# Fitting a nanobody to an acyl carrier protein

How do you grip a surface where greasy side chains sit among charged ones? That was the problem posed by this site on an acyl carrier protein from Lewinellaceae. Its loops and helices mixed leucine, valine and phenylalanine with aspartates and arginines, and covering such a patch means taking water away from polar groups as well.

The target sequence: MTNTTIQAPVSRSASLMHNLSTELRVPGHRLQSFTRLKDDLFLDPMDIKLLIAGLESKLEFYLTDEEMAQIETVGDIQTFFLR

The starting binder, a 123-residue nanobody: EVQLVESGGGLVQPGRSLTLSCAASGFTFSISKLGWYRQAPGKQRELVAAISPTYAQYADSVKGRFTISRDNAKNSIYLQMNSLRPEDTALYYCAKLRDGILVGALEEHWEYWGQGTQVTVSS

Predicted complex (target, then binder):
């Protein structure tokens, strides 16, 4: 049980991972930090852009073009959106 | 009616090549993602390669040896398989990804399947 006044870092990470799992329709065990978006999940580059844009909108946190270009794994998404 | 018809399978020696073809009908081919799955005896089906209108992707086990391509004029995809190994022996299926789905790695996301064409690589 968590509330907005007391939030462990794990709960924010869990919320991000839940959003990813739901949006991608992929079970959580397929979404490890080393999971490659293209090579393991078979997302094409346009799908990745759409996924990230959806996260940006939900989280109201926007990446630069350089940061977007660095995203290759689920771990990269975690790095940028949980900072 | 959606149809996917594979061809080109056969028996080959290790190190040789084969080209598989999949003829598609019954949907708008040019905007669809299609792919090749394979299933060896006693194993789960696995995604081998997928192709969107603009991008081709491969399983790690076949990168550098297999090439997927599409020809929108013929409503067909192809799988060029080079340097074949005994572990490539499997029934190869052509499949179409469900419209509106992003992830190609999960079998349940593919809604239409061909009957398969057998590839046997025997030393």
């Amino acid at each position: 049980m968590t509330n907005t006044t007391i939030q462990a870092p794990v709960s924010r990470s869990a919320s991000l991972m839940h959003n990813l799992s739901t949006e991608l329709r992929v079970p959580g065990h397929r979404l490890q930090s080393f999971t490659r978006l293209k090579d393991d999940l078979f997302l094409d580059p346009m799908d990745i852009k759409l996924l990230i844009a959806g996260l940006e909108s939900k989280l109201e946190f926007y990446l630069t073009d350089e940061e977007m270009a660095q995203i290759e794994t689920v771990g990269d998404i975690q790095t940028f959106f949980l900072r | 009616e959606v149809q996917l018809v594979e061809s080109g399978g056969g028996l080959v020696q290790p190190g040789r090549s084969l080209t598989l073809s999949c003829a598609a009908s019954g949907f708008t081919f040019s905007i669809s993602k299609l792919g090749w799955y394979r299933q060896a005896p006693g194993k789960q089906r696995e995604l081998v390669a997928a192709i969107s209108p603009t991008y081709a992707q491969y399983a790690d086990s076949v990168k550098g040896r297999f090439t997927i391509s599409r020809d929108n004029a013929k409503n067909s995809i192809y799988l060029q398989m080079n340097s074949l190994r005994p572990e490539d022996t499997a029934l190869y299926y052509c499949a179409k990804l469900r419209d509106g789905i992003l992830v190609g790695a999960l079998e349940e996301h593919w809604e239409y399947w061909g009957q398969g064409t057998q590839v046997t690589v025997s030393s």

Residues are numbered sequentially along each chain, not by an antibody scheme. All the structures and outcomes here were computed rather than measured. Each candidate was built on the best design so far, the incumbent, and compared with it.

## G104→E

We begin in the binder's CDR3, where G104 made a backbone-to-backbone hydrogen bond with target L41. G104→E was flagged for a predicted loss of affinity.

Glutamate kept that bond and lay against target F42, but it brought a negative charge near target D44 and D47. Repulsion was the likely cost, although binder K33 and A50 also lost their contacts with F42.

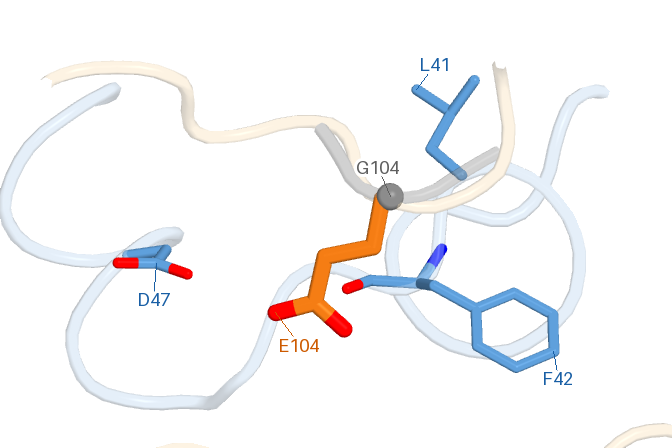
G104→E beside target L41, F42 and D47, with the old side chain in gray, the new one in orange and target residues in blue. In every panel, a dashed line is a polar contact in that particular model; the text counts only contacts that most of the models share.

## K33→N

In CDR1, binder K33 formed a salt bridge with target D47 and a hydrogen bond to the backbone of target F42. Once K33→N was in the sequence, predicted affinity was far lower.

The candidate could not be placed reliably on the target. Asparagine is short and neutral, so it presumably could not replace a positive charge reaching toward an acidic patch.

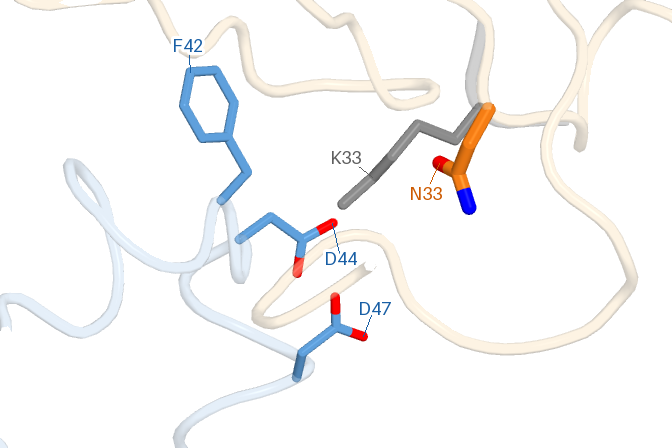
K33→N laid onto the earlier design's pose, with target F42, D44 and D47.

## W110→Y

Binder W110, in CDR3, had no persistent contact with the target. The predicted binding outcome for W110→Y, set against the incumbent, was a gain, and the substitution was carried forward.

Tyrosine made no lasting contact either. Elsewhere, though, binder S52 settled against target D44, binder G104 gained a backbone hydrogen bond with target F42, and binder A105 packed against F42. Perhaps the smaller ring let the loop sit differently.

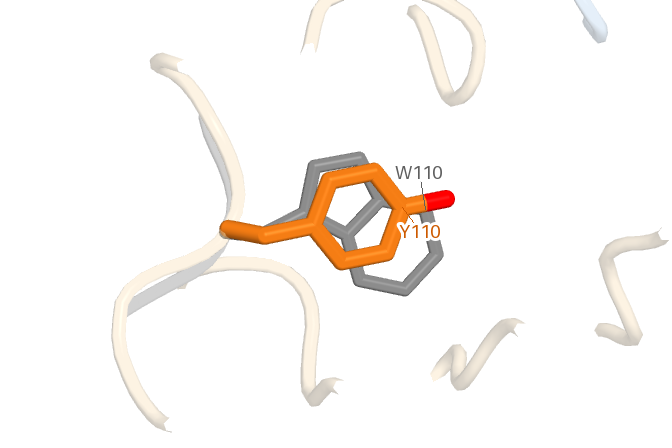
W110→Y, with no target residue near enough to be drawn.

## Q57→R

In CDR2, binder Q57 hydrogen-bonded to the backbone of target K38 and L43 and rested on F42. In the prediction, Q57→R seemed to diminish affinity sharply.

Arginine still touched F42 but bonded to the backbone of target D39 instead, and binder K63 lost its salt bridge with D39. The longer side chain apparently disrupted an existing network, despite its complementary charge.

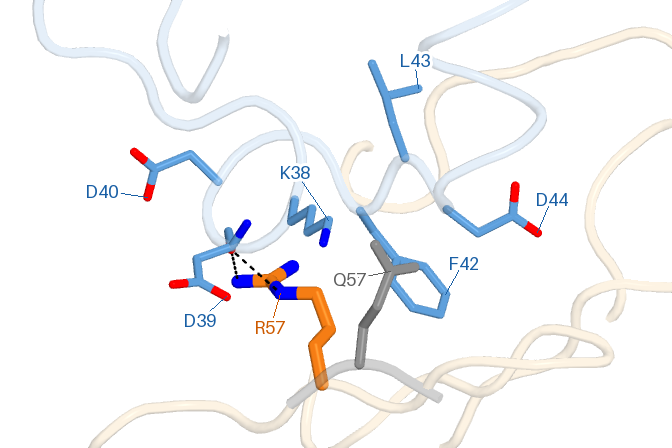
Q57→R among target K38, D39, F42 and L43.

## K33→R + A105→V

Binder K33 now paired with target D44 and D47, while binder A105 bonded to the backbone of target L41 and touched L41 and F42. Carrying K33→R + A105→V, the modelled complex appeared far less stable than the incumbent.

Arginine retained only the D47 bridge. Valine kept the packing, but the backbone hydrogen bonds from binder positions 104 and 105 disappeared. A branched side chain might have pried the backbones apart, though this pair alone could not assign the blame.

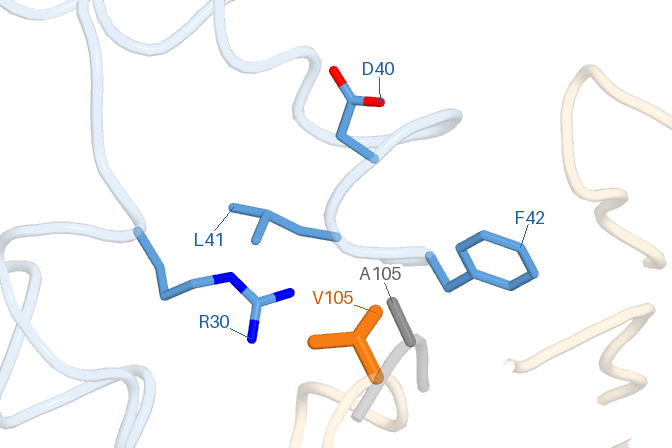
A105→V with target R30, D40, L41 and F42.

## V103→L + A105→V

Binder V103, in CDR3, nestled among target L24, V26, L41 and L43, close to where binder A105 met L41 and F42. V103→L + A105→V drew a flag for a large predicted loss of affinity.

No dependable arrangement of the complex emerged. Both substitutions added bulk, so crowding was plausible, but their effects could not be separated.

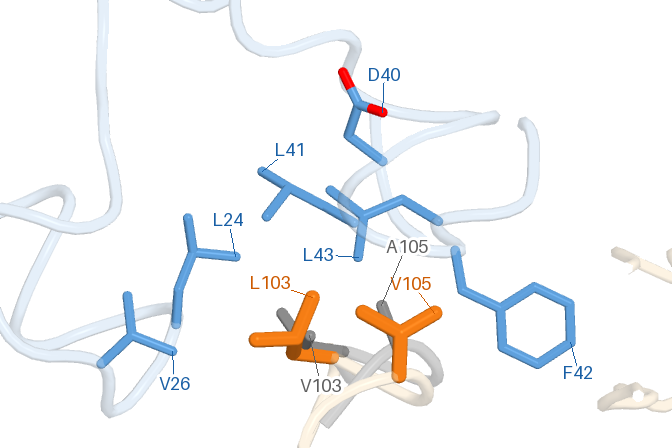
V103→L + A105→V with target L24, V26, L41, F42 and L43.

## G104→N

In this incumbent, binder G104 made backbone hydrogen bonds with target L41 and F42. With G104→N in place, affinity was expected to be lower.

Asparagine kept the L41 bond, hydrogen-bonded to the F42 backbone and leaned on that residue. Binder E108 gained a salt bridge with target R30, while binder S52 lost its packing against target D44. The contacts gave no clear explanation, though partly burying a polar amide may have been costly.

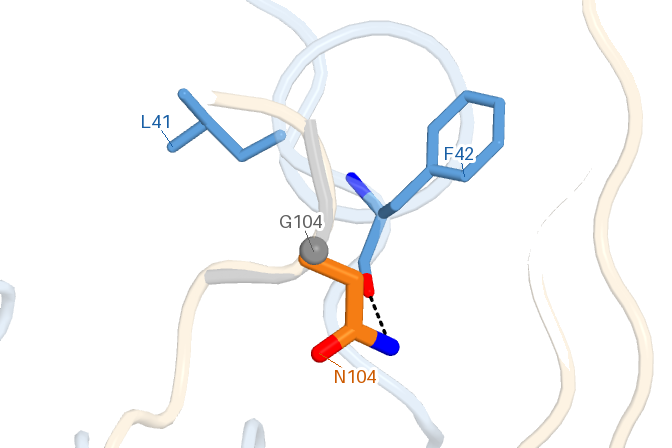
G104→N next to target L41 and F42.

## V103→Y

Now consider an aromatic ring in place of binder V103, within the cluster of target L24, V26, L41 and L43. Relative to the incumbent, the computed binding outcome for V103→Y was a heavy loss.

The predicted placement was too uncertain to interpret. Tyrosine was probably too large for the space valine had filled, and its hydroxyl would have needed a partner.

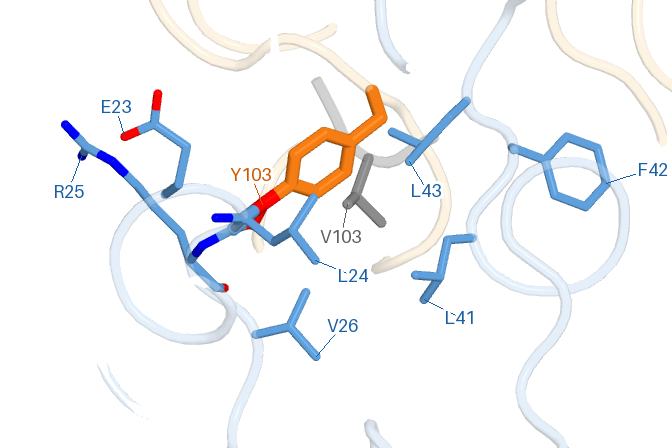
V103→Y with target L24, V26, L41, L43 and their neighbours.

## G104→R

This candidate put arginine at binder G104, the backbone partner of target L41 and F42. G104→R seemed to leave predicted affinity about intact, and the incumbent stayed.

Arginine preserved the L41 bond and hydrogen-bonded to the backbone of F42. Evidently there was room for a long side chain, and a positive one probably suited the acidic surroundings better than glutamate had.

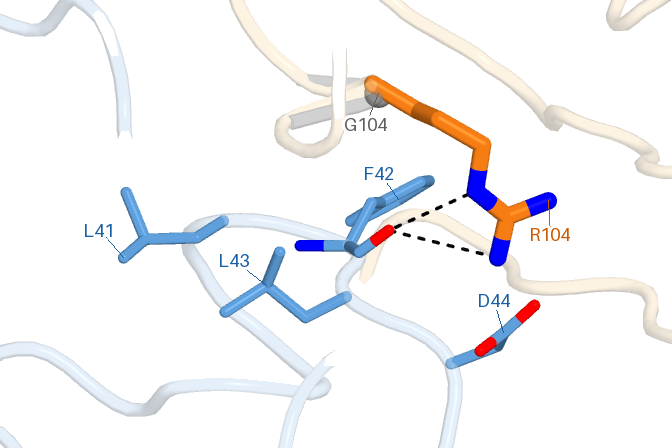
G104→R alongside target L41, F42, L43 and D44.

## A105→N

Next door, binder A105 held the backbone of target L41 and fitted against L41 and F42. With A105→N, the modelled complex looked much less stable than the incumbent.

Asparagine bonded to the backbone of target D40 in place of L41. Binder G104 also lost its bond to target F42, and binder V103 lost touch with target L43. As in the valine-containing pair with K33→R, extra bulk here seemed to disturb the backbone pairing.

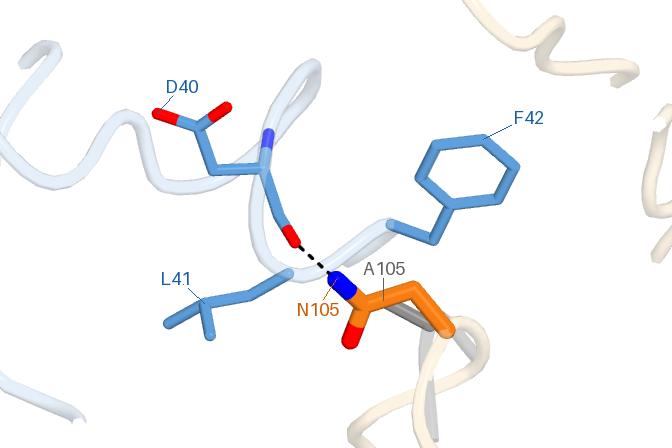
A105→N beside target D40, L41 and F42.

## I101→E

Binder I101, in CDR3, lay against target R25. I101→E was flagged as making little difference to predicted affinity, and it was not kept.

Glutamate formed a salt bridge with R25, while binder V103 lost contact with target L43. The new attraction may only have repaid the lost packing and the cost of drawing charges out of water.

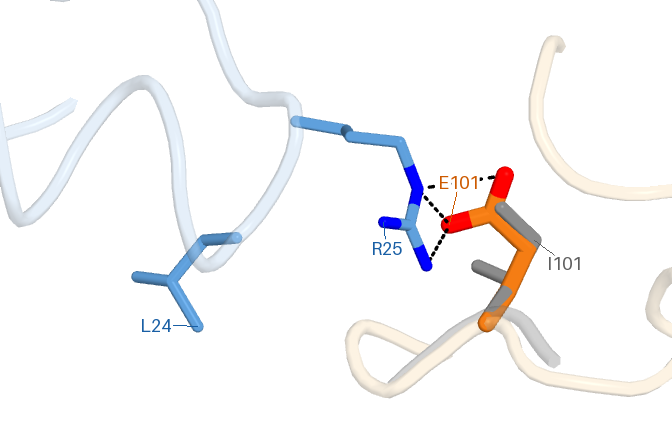
I101→E near target L24 and R25.

## V103→F

Phenylalanine came next at binder V103, where valine contacted target L24, V26, L41 and L43. Once V103→F was present, computed affinity fell steeply.

Again, no trustworthy pose was found. Phenylalanine lacks tyrosine's hydroxyl, so their shared result pointed to size or shape as the likelier problem.

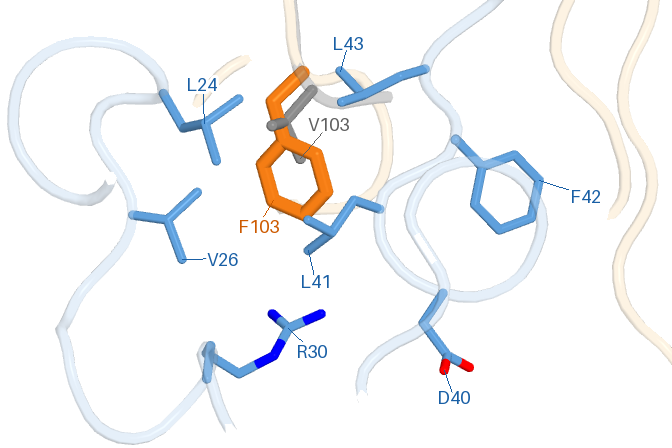
V103→F with target L24, V26, L41, F42 and L43.

## I101→P

Here proline replaced binder I101, the packing partner of target R25. Against the incumbent, the predicted binding outcome for I101→P was a large loss.

Proline only grazed target D47 and L50, and binder R98 took over against R25. Binder K33 lost its bridge to target D47, and binder S52 its hydrogen bond to target D44. Since glutamate had been tolerated, proline's constrained backbone had probably reshaped the loop and shifted the binder.

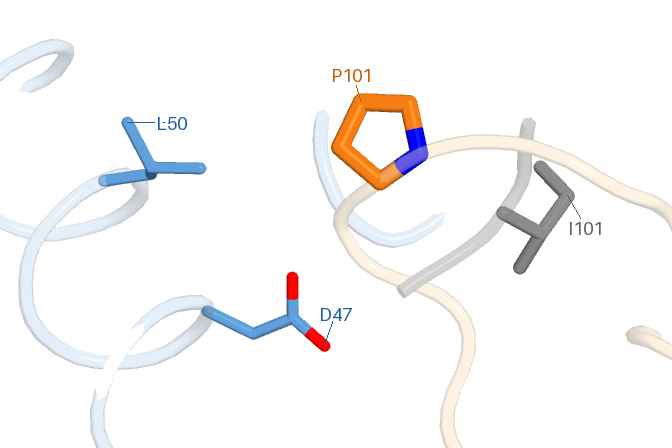
I101→P with target D47 and L50, the old binder laid onto the new pose.

## L106→Q

Further along CDR3, binder L106 rested on target V26. L106→Q seemed to leave modelled affinity roughly where it was, so leucine stayed.

Glutamine maintained the V26 contact and added hydrogen bonds to target R30 and the backbone of target R25. Such bonds compete with water, which may be why they brought no net benefit.

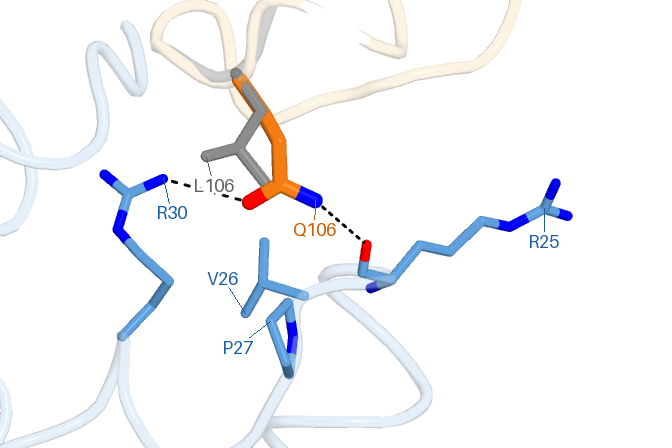
L106→Q among target R25, V26, P27 and R30.

## K33→R

This time binder K33, salt-bridged to target D44 and D47, changed on its own. Carrying K33→R, the predicted complex appeared about as stable as the incumbent, which was retained.

Arginine kept both partners, suggesting that charge mattered more than the exact side chain. By inference, the large loss with K33→R + A105→V had come from the valine, alone or in combination.

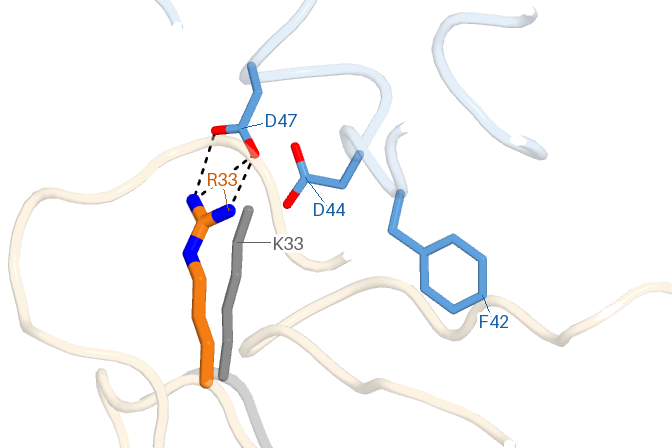
K33→R with target F42, D44 and D47.

## G104→L

We return to binder G104 and its backbone bonds with target L41 and F42. G104→L was flagged for a predicted gain in affinity, and this candidate became the incumbent.

Leucine kept the L41 bond and traded the F42 bond for packing. CDR2 adjusted too: binder T54 bonded to target D44, binder Y55 reached target L43, and binder Q57 switched its hydrogen bonding to target D39. Glutamate and asparagine had also touched F42, so leucine's advantage was plausibly that it did so with a nonpolar side chain.

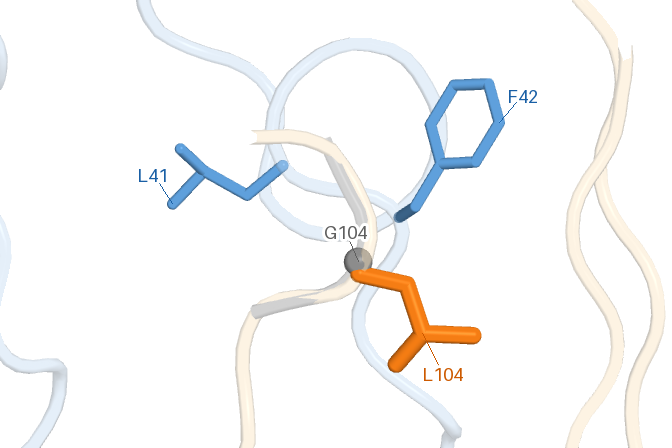
G104→L beside target L41 and F42.

## Q57→D + V103→I

Binder Q57 now hydrogen-bonded to target D39 and lay against D39 and F42, while binder V103 still occupied the hydrophobic cluster. With Q57→D + V103→I in the sequence, predicted affinity was lower.

Isoleucine retained valine's partners. Aspartate, however, put a negative charge near D39, and binder D60 lost its salt bridge with target R36. Repulsion was a reasonable suspect, but neither substitution was tried alone.

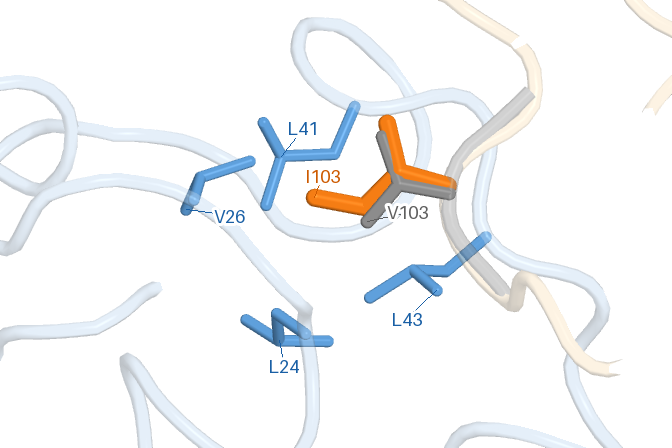
V103→I among target L24, V26, L41 and L43.

## A56→P + A59→V

In CDR2, binder A56 made no consistent target contact, and binder A59 just brushed target F42. Compared with the incumbent, the predicted binding outcome for A56→P + A59→V was a gain, and both were kept.

Neither new residue added a contact. Binder Q57 returned from target D39 to the backbone of K38, binder S52 regained its packing against target D44, and the recent contacts of binder T54 and Y55 lapsed. The pair may have favored a useful loop shape, but the contacts did not establish why it helped or which substitution mattered.

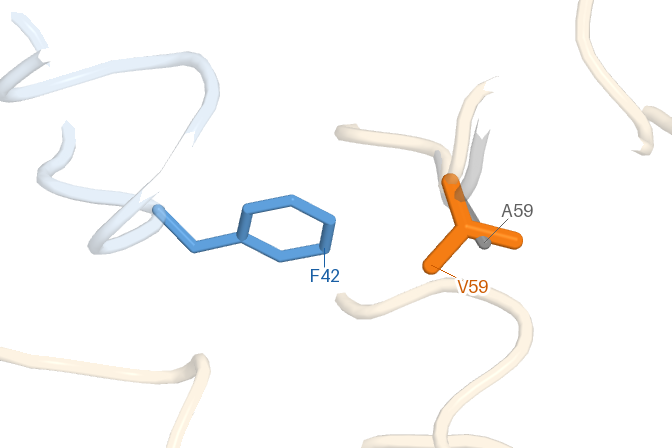
A59→V near target F42.

## The resulting design

That candidate was the best overall. It carried A56→P + A59→V + G104→L + W110→Y, its interface was predicted with confidence, and its computed binding ranked far above that of the start.

Its sequence: EVQLVESGGGLVQPGRSLTLSCAASGFTFSISKLGWYRQAPGKQRELVAAISPTYPQYVDSVKGRFTISRDNAKNSIYLQMNSLRPEDTALYYCAKLRDGILVLALEEHYEYWGQGTQVTVSS

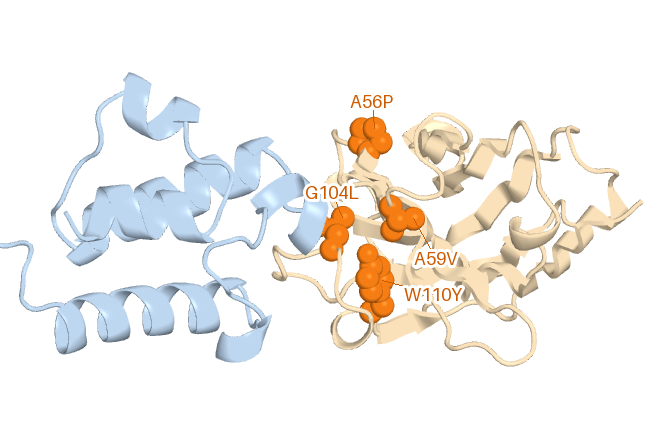
The whole final complex, with the target in pale blue, the binder in pale orange and side chains that differ from the start as orange spheres.

## What this target wanted from a binder

The predictions favored a closely fitted CDR3. Binder position 103 suited a compact valine among target L24, V26, L41 and L43. Positions 104 and 105 paired with the backbone of target L41, and did best with leucine at 104 against target F42 and a small alanine at 105.

Around that core, they favored lysine or arginine at binder position 33, facing target D44 and D47, and glutamine at 57, within reach of the target backbone. Binder positions 101 and 106 accepted glutamate and glutamine respectively, without gain. Residues with little direct contact counted too: tyrosine at 110 was preferred, as was proline at 56 together with valine at 59.

The binder choices to avoid, by these predictions, were aromatic rings at 103, added bulk at 105, glutamate or asparagine at 104, proline at 101, loss of the charge at 33, and arginine or possibly aspartate at 57.